A loop proline, flanked by phenylalanines on nearby strands, marks the binding site on this target, a bacterial fluoroacetyl-CoA-specific thioesterase-like domain-containing protein. The binder is a nanobody, and both chains are numbered sequentially, without an antibody scheme. All the structures and binding effects described here are computed, and none is measured.

Target: MLNTPKIQVNSSLTIQRKVTEEDTALNYGSGKLEKLFATPKLVALMIEVSVKLIDDKLPEGFITVGKMAEVVHEKPTILGQTVSIKVEVKRFDGNKILLDMVAFDEVGIIGRGTHERIIVNKKALLERANKRAEKLANKDF

Starting binder: EVQLVESGGGLVQAGGSLRLSCVASGIIVETAFLAWYRQPPGNERDWVATILLESTGYADSVKGRFTVSRDNAKNTLYLQMNSLEPEDTATYYCWDYQNGIWGQGTLVTVSS

Predicted starting complex, target first:
């Protein structure tokens, strides 16, 4: 596929997924809702779509990391239905990208939210994380 | 209107140095997500270097030899190219990821 290195406000991506047993509330939280699409999986899928919209357009060595996600899961979706996740770039300021996210099942809208991602150099990020971890093993901070 | 204008290309001997400039209008270089790409004769455009705020990134083929920088007062992006090799011969372009704008390019020819 041609590499088009443009991240433009109002660009969007929609991805569909069928709800499987692994995606249900049985595997999250209380474990009592075995047939319903779980909120954590909705959030995870929204983040996955956000990454797919943006990170393939970044130069080598750069990625985005999630900073914040606010999601309202409005309607239940039964196992076996298809969910659609649409993510749209709302704002792009410096290294910050704000996204609007909407989810549908076969009936209608089931959730919405916003998500902020930060463009970072991957190597630099990993170095910072390793230096934090060094505080556990090294008293010379 | 966003415009990017490259300059500073020319003929240089292998081992030499050259600094390219990209003067921007319609955007603020200090906070913009900008890159240098190059297109060798008969080939596709290849990523060279990127700058965003305090972060920079470089293609493996130019690491240690090329440096991207900016002068915020002049709203200008630079590419300092050292230890040039014939394989660096290309038209060099400035790119704005946010607006999807290329400059016109500046030709760099590295002779043996």
């Amino acid at each position: 596929m041609l590499n088009t290195p443009k991240i433009q406000v109002n660009s969007s991506l929609t991805i569909q997924r069928k709800v499987t047993e692994e995606d249900t509330a049985l595997n999250y939280g209380s474990g009592k809702l075995e047939k319903l699409f779980a909120t954590p999986k909705l959030v995870a899928l929204m983040i996955e779509v956000s990454v797919k919209l943006i990170d393939d357009k970044l130069p080598e060595g750069f990625i985005t990391v999630g900073k914040m996600a606010e999601v309202v899961h409005e309607k239940p979706t039964i196992l076996g239905q298809t969910v659609s996740i649409k993510v749209e770039v709302k704002r792009f300021d410096g290294n910050k990208i704000l996204l609007d996210m909407v989810a549908f099942d076969e009936v209608g809208i089931i959730g919405r939210g916003t998500h902020e991602r930060i463009i970072v150099n991957k190597k630099a990020l990993l170095e910072r994380a390793n230096k934090r971890a060094e505080k556990l093993a090294n008293k010379d901070f | 209107e966003v415009q990017l204008v490259e300059s500073g290309g020319g003929l240089v001997q292998a081992g030499g140095s050259l600094r390219l400039s990209c003067v921007a209008s319609g955007i603020i270089v200090e906070t913009a997500f900008l890159a240098w790409y190059r297109q060798p004769p008969g080939n596709e455009r290849d990523w060279v270097a990127t700058i965003l705020l305090e972060s920079t990134g470089y293609a493996d083929s130019v690491k240690g030899r090329f440096t991207v920088s900016r002068d915020n007062a002049k709203n200008t992006l630079y590419l300092q190219m050292n230890s040039l090799e014939p394989e660096d011969t290309a038209t060099y372009y400035c790119w704005d990821y946010q607006n999807g704008i290329w400059g016109q390019g500046t030709l760099v020819t590295v002779s043996s």

That proline is target Pro59, and the binder surrounds it with Phe33 of CDR1, framework Trp47, Thr50 of CDR2 and Tyr97 of CDR3. CDR2 also covers target Phe62, Asn95 and Ile119, while CDR3 runs along target Pro5, Lys6 and Ile7 and reaches target Phe92. Each mutant is built on the best design so far and compared with it.

According to the structural model, Phe33→Tyr + Tyr97→Trp decreases binding. In the starting design, binder Phe33 lies against target Leu58, Pro59, Phe92 and Ile119, and binder Tyr97 against target Pro5 and Pro59. An added hydroxyl and a larger ring may fit this nonpolar surface poorly, but the mutant cannot be placed reliably, and either change could be responsible.

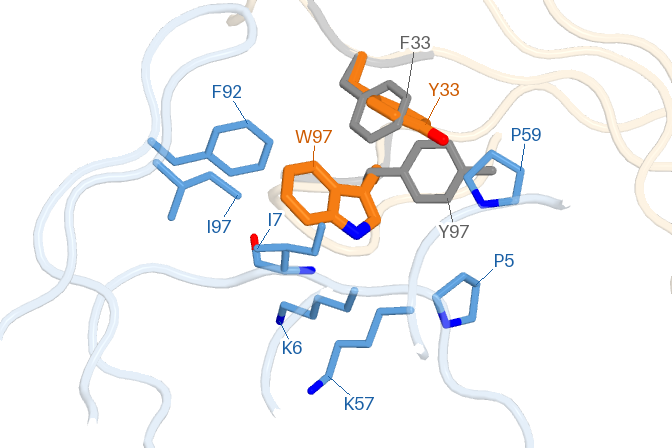
Phe33→Tyr + Tyr97→Trp is overlaid on the earlier pose near target Pro5, Pro59 and Phe92, with old side chains gray, new ones orange and target residues blue. In every panel, a dashed line is a polar contact in that particular model; the text counts only contacts that most of the models share.

Leu53→His + Thr56→Tyr is worth a look, because it impairs predicted binding. In CDR2, Leu53 rests on target Asn95, and the Thr56 backbone hydrogen-bonds to target Asn121. Rigid rings could disturb either contact, though the mutant's position is too uncertain to tell. The starting design stays.

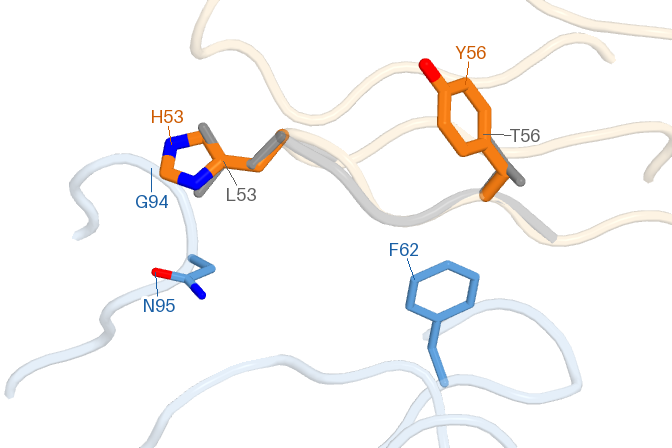
Leu53→His + Thr56→Tyr is overlaid on the earlier pose beside target Phe62, Gly94 and Asn95.

With Tyr97→His + Gly100→Thr, the binder is expected to grip the target worse. Histidine offers the target's prolines a smaller, more polar ring. Binder Gly100 only grazes target Lys6, but a branched threonine could restrict the CDR3 backbone. No dependable structure emerges to separate these possibilities, and both changes are dropped.

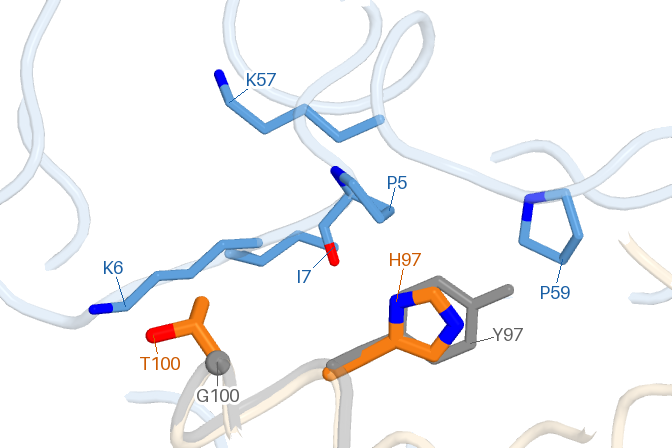
Tyr97→His + Gly100→Thr is overlaid on the earlier pose near target Pro5, Lys6 and Pro59.

The modelled interaction made by Gly57→Phe + Tyr97→Leu loses strength against the starting design. Binder Gly57, in CDR2, sits just within reach of target Phe62, where a new ring might either stack or crowd. Leucine keeps position 97 hydrophobic but gives up the flat face that suits proline packing. The new contacts are unresolved, and neither change is kept.

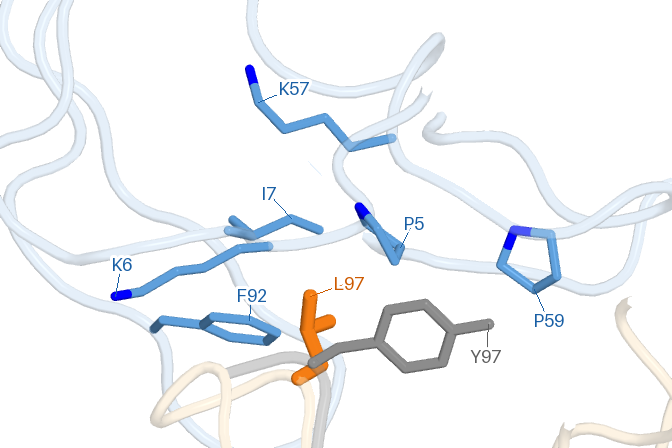
Tyr97→Leu is overlaid on the earlier pose among target Pro5, Ile7, Pro59 and Phe92.

Phe33→Met makes the nanobody bind better in the prediction, and is carried forward. Methionine touches the same target residues as the ring did: Leu58, Pro59, Phe92 and Ile119. Its flexible chain plausibly follows this uneven hydrophobic patch more comfortably. Elsewhere, binder Leu52 picks up target Gly94, binder Tyr97 leaves target Pro5, and binder Gln98 loses its hydrogen bond to the target's Phe92 backbone.

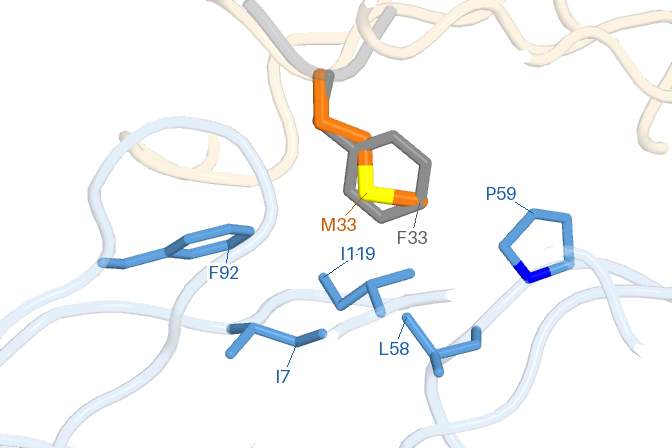
Phe33→Met is shown against target Leu58, Pro59, Phe92 and Ile119.

If Glu30→Arg + Thr31→Asn is introduced, binding is predicted to improve. In CDR1, neither glutamate nor arginine at position 30 holds a lasting contact, and position 31 only brushes target Gly94 before and after. Binder Leu52 loses its packing on that glycine. The contacts do not explain the gain, although a shift in charge or loop shape could contribute. Both changes join Met33 in the best design so far.

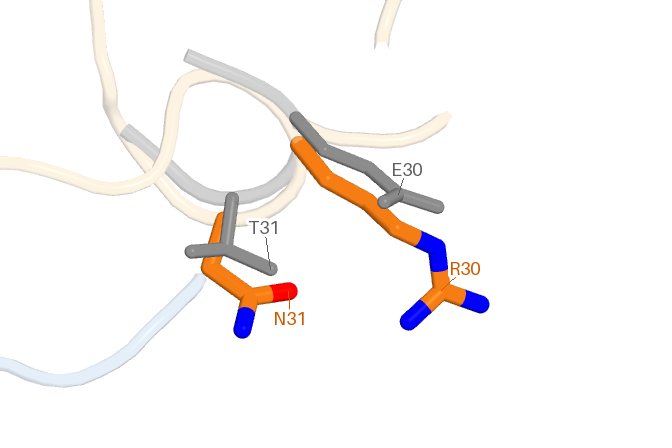
Glu30→Arg + Thr31→Asn is shown with no target residue near enough to draw.

According to the structural model, Tyr97→Ala sharply decreases binding. Binder Tyr97 lies on target Pro59 and forms a backbone-to-backbone hydrogen bond with target Ile7. Alanine could in principle keep that bond, yet the mutant finds no convincing placement. Since this change comes alone, it suggests that the tyrosine side chain itself helps seat CDR3.

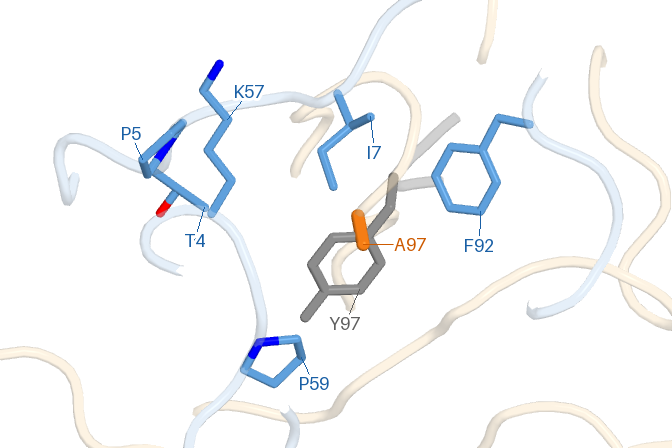
Tyr97→Ala is shown near target Ile7, Pro59 and Phe92.

Thr50→Val + Tyr97→His deserves a look, because it severely impairs computed binding. Valine, similar in shape to threonine, stays against target Pro59 and Phe62. Histidine still meets target Pro59, but the backbone bond to target Ile7 disappears, and a new contact between binder Trp102 and target Leu2 does not compensate. The alanine result makes position 97 the likelier cause, without clearing valine.

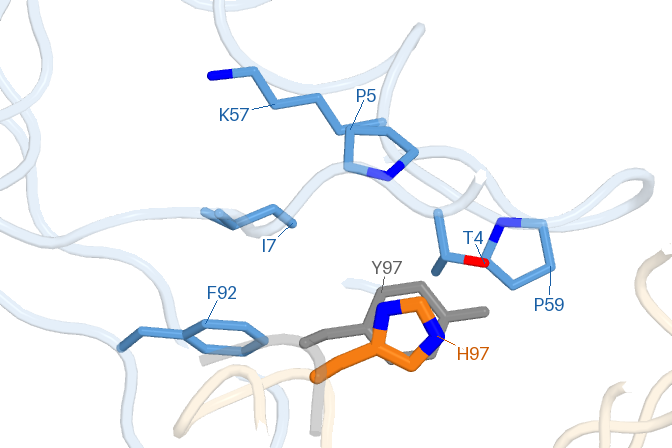
Tyr97→His is shown beside target Pro5, Ile7, Pro59 and Phe92.

With Leu53→Ser + Gln98→Trp, the binder is predicted to grip far worse. Serine shortens the CDR2 side chain that covers target Asn95, while tryptophan puts a bulky ring where binder Gln98 meets target Phe92. Lost packing and crowding are both plausible, but there is no trustworthy arrangement of the complex to check them against.

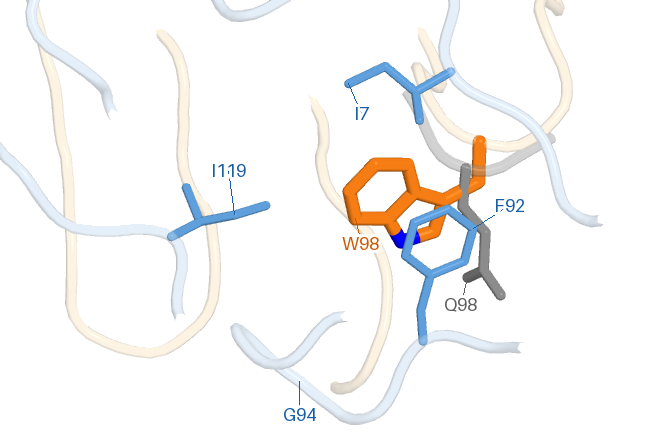
Gln98→Trp is shown with target Ile7, Phe92, Gly94 and Ile119.

The computed interaction made by Gly57→Ser + Asn99→Phe loses strength against the best design so far. The old residues only skim target Phe62 and Gln8, respectively. Binder Ser57 now presses on target Phe62 and hydrogen-bonds to the target's Glu60 backbone, while the backbone of binder Phe99 bonds to target Lys6. Binder Met33 and Leu52 also reach target Phe62. These gains leave the loss unexplained, a reminder that added contacts need not mean a better fit.

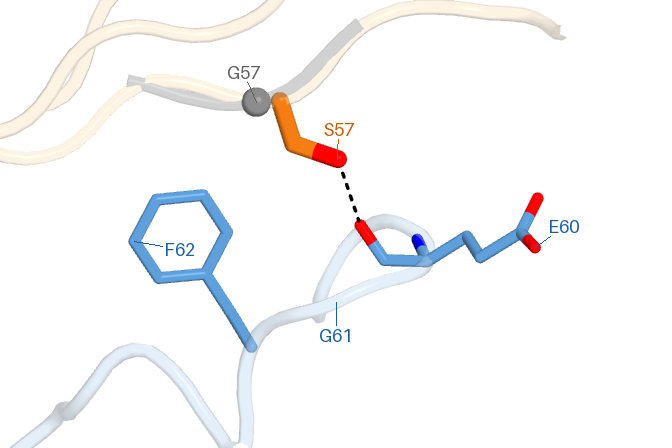
Gly57→Ser is shown next to target Glu60, Gly61 and Phe62.

Gly100→Ser makes the nanobody bind about the same in the model. Like glycine, serine at this CDR3 position makes only glancing contact with target Lys6 and Gln8, so its hydroxyl seems to add little. Target Phe92 trades binder Met33 for binder Tyr97 as a packing partner. The best design so far is unchanged.

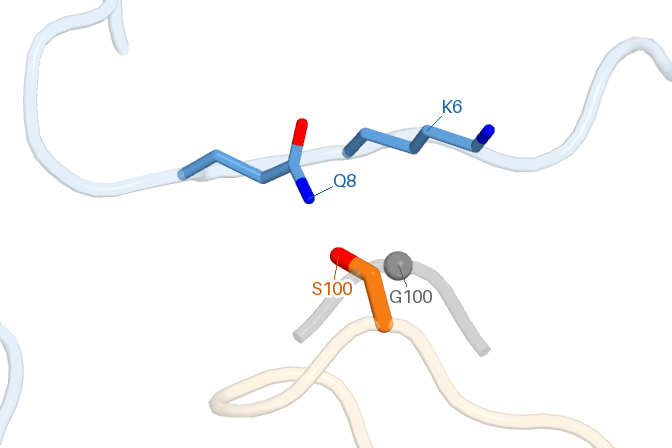
Gly100→Ser is shown near target Lys6 and Gln8.

If Leu52→Phe is introduced, binding is expected to weaken greatly. Leu52, in CDR2, fits against target Asn95 and Ile119, whereas the mutant has no well-defined position on the target. Both side chains are hydrophobic, so the likely problem is shape, with a broad, rigid ring replacing a compact branch. Leucine stays.

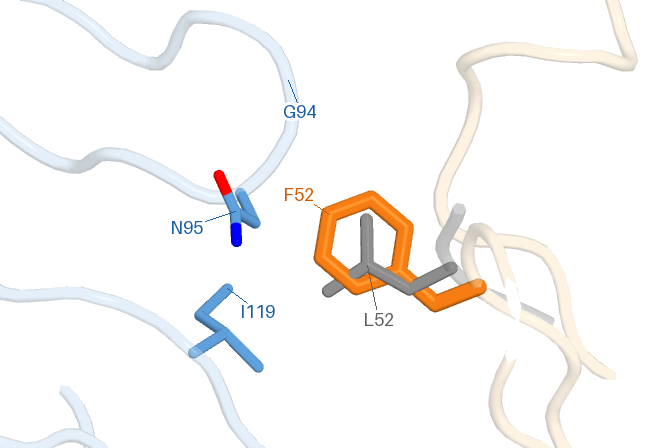
Leu52→Phe is shown against target Gly94, Asn95 and Ile119.

According to the structural model, Gln98→Asn + Gly100→Ser increases binding, and both changes are carried forward. The shorter amide stays on target Phe92 and adds a hydrogen bond to the target's Gly94 backbone, while binder Ser100 now bonds to target Gln8. Binder Tyr97 gains target Phe92 as binder Met33 releases it and target Leu58. Serine alone makes no clear difference, so the benefit probably comes from asparagine, by itself or by positioning CDR3 so that serine finds a partner.

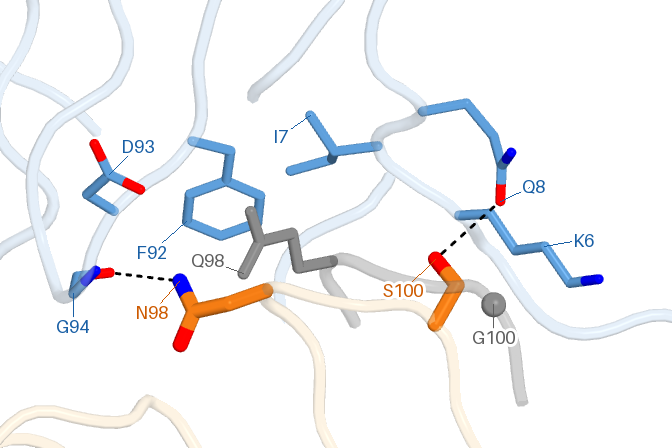
Gln98→Asn + Gly100→Ser is shown with target Gln8, Phe92 and Gly94.

Ser55→Tyr + Gly57→Val merits a look, because it impairs modelled binding. Tyrosine keeps serine's contact with target Phe62 and extends to target Asn121 and Ala124. Binder Val57, Met33 and Leu52 also settle on target Phe62, binder Glu44 bonds to target Asn3, and binder Asp60 no longer sits near the like-charged target Glu60. However, binder Leu53 leaves target Asn95. The extra bulk may shift CDR2 unfavorably, but the contacts give no clear explanation.

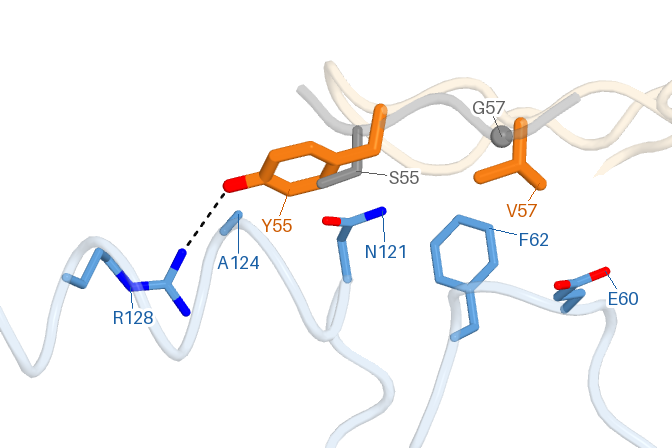
Ser55→Tyr + Gly57→Val is shown near target Glu60, Phe62, Asn121 and Ala124.

With Asn98→Ser, the binder's predicted grip is much worse. Serine still touches target Phe92, but the hydrogen bond to the target's Gly94 backbone is gone, and a new contact between binder Met33 and target Phe62 does not make up for it. Polarity alone appears insufficient here: serine is probably too short to reach the amide's partner. Asparagine stays.

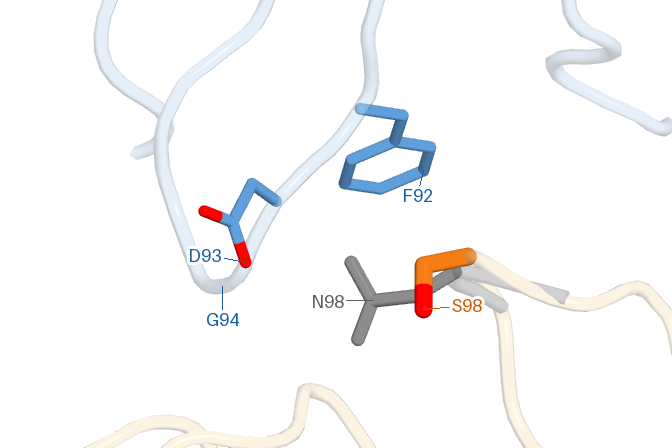
Asn98→Ser is shown beside target Phe92, Asp93 and Gly94.

The modelled interaction made by Tyr97→Arg loses a great deal of strength against the best design so far. Binder Tyr97 now spans target Pro59 and Phe92. Arginine would bring a flexible, charged side chain into these nonpolar surroundings, where shedding water is costly. That remains an inference, since the mutant cannot be positioned with confidence.

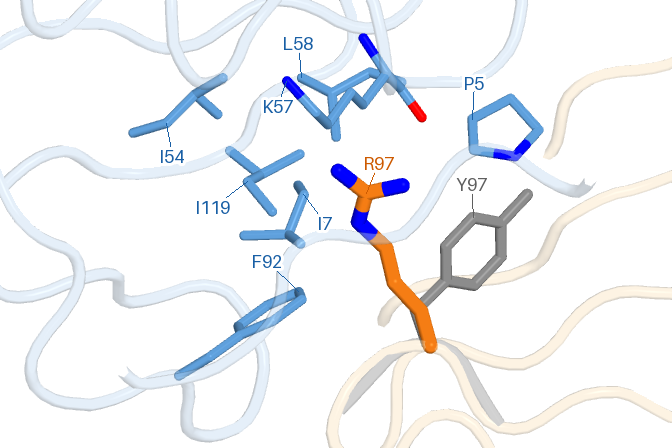
Tyr97→Arg is overlaid on the earlier pose among target Ile7, Lys57, Leu58 and Phe92.

The best design overall carries Glu30→Arg + Thr31→Asn + Phe33→Met + Gln98→Asn + Gly100→Ser. It is predicted to bind far better than the starting design, with moderate confidence in the modelled interface.

Final binder: EVQLVESGGGLVQAGGSLRLSCVASGIIVRNAMLAWYRQPPGNERDWVATILLESTGYADSVKGRFTVSRDNAKNTLYLQMNSLEPEDTATYYCWDYNNSIWGQGTLVTVSS

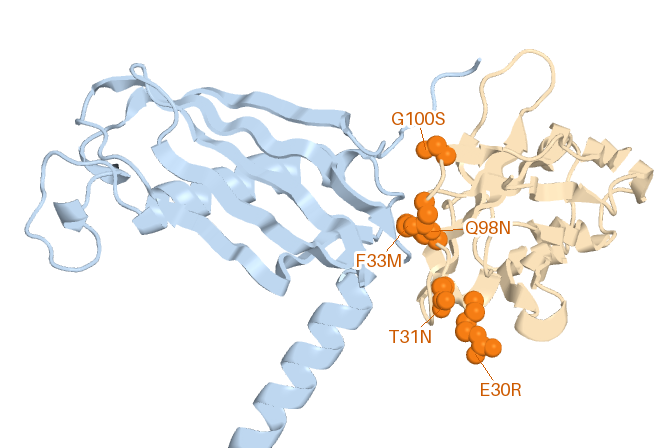
The final complex is shown with the target pale blue, the binder pale orange and the changed side chains as orange spheres.

The predictions favor closely fitted packing around target Pro59, Phe92 and Ile119. On the binder, that means flexible methionine at 33, leucine rather than phenylalanine at 52, and tyrosine at 97, where every mutant carrying a replacement fares worse. Binder Trp47, Thr50, Leu53, Ser55 and Trp95 complete the surface, though none is tested alone.

Beside this core, the predictions favor polar side chains of suitable reach: asparagine at 98 for the target's Gly94 backbone, accompanied by serine at 100 for target Gln8. Binder Arg30 and Asn31 help as a pair, for reasons the contacts do not reveal. The predictions argue against removing the ring or adding charge at 97, shortening 98 to serine, and adding bulk to CDR2, although outside position 52 that last warning rests on paired changes.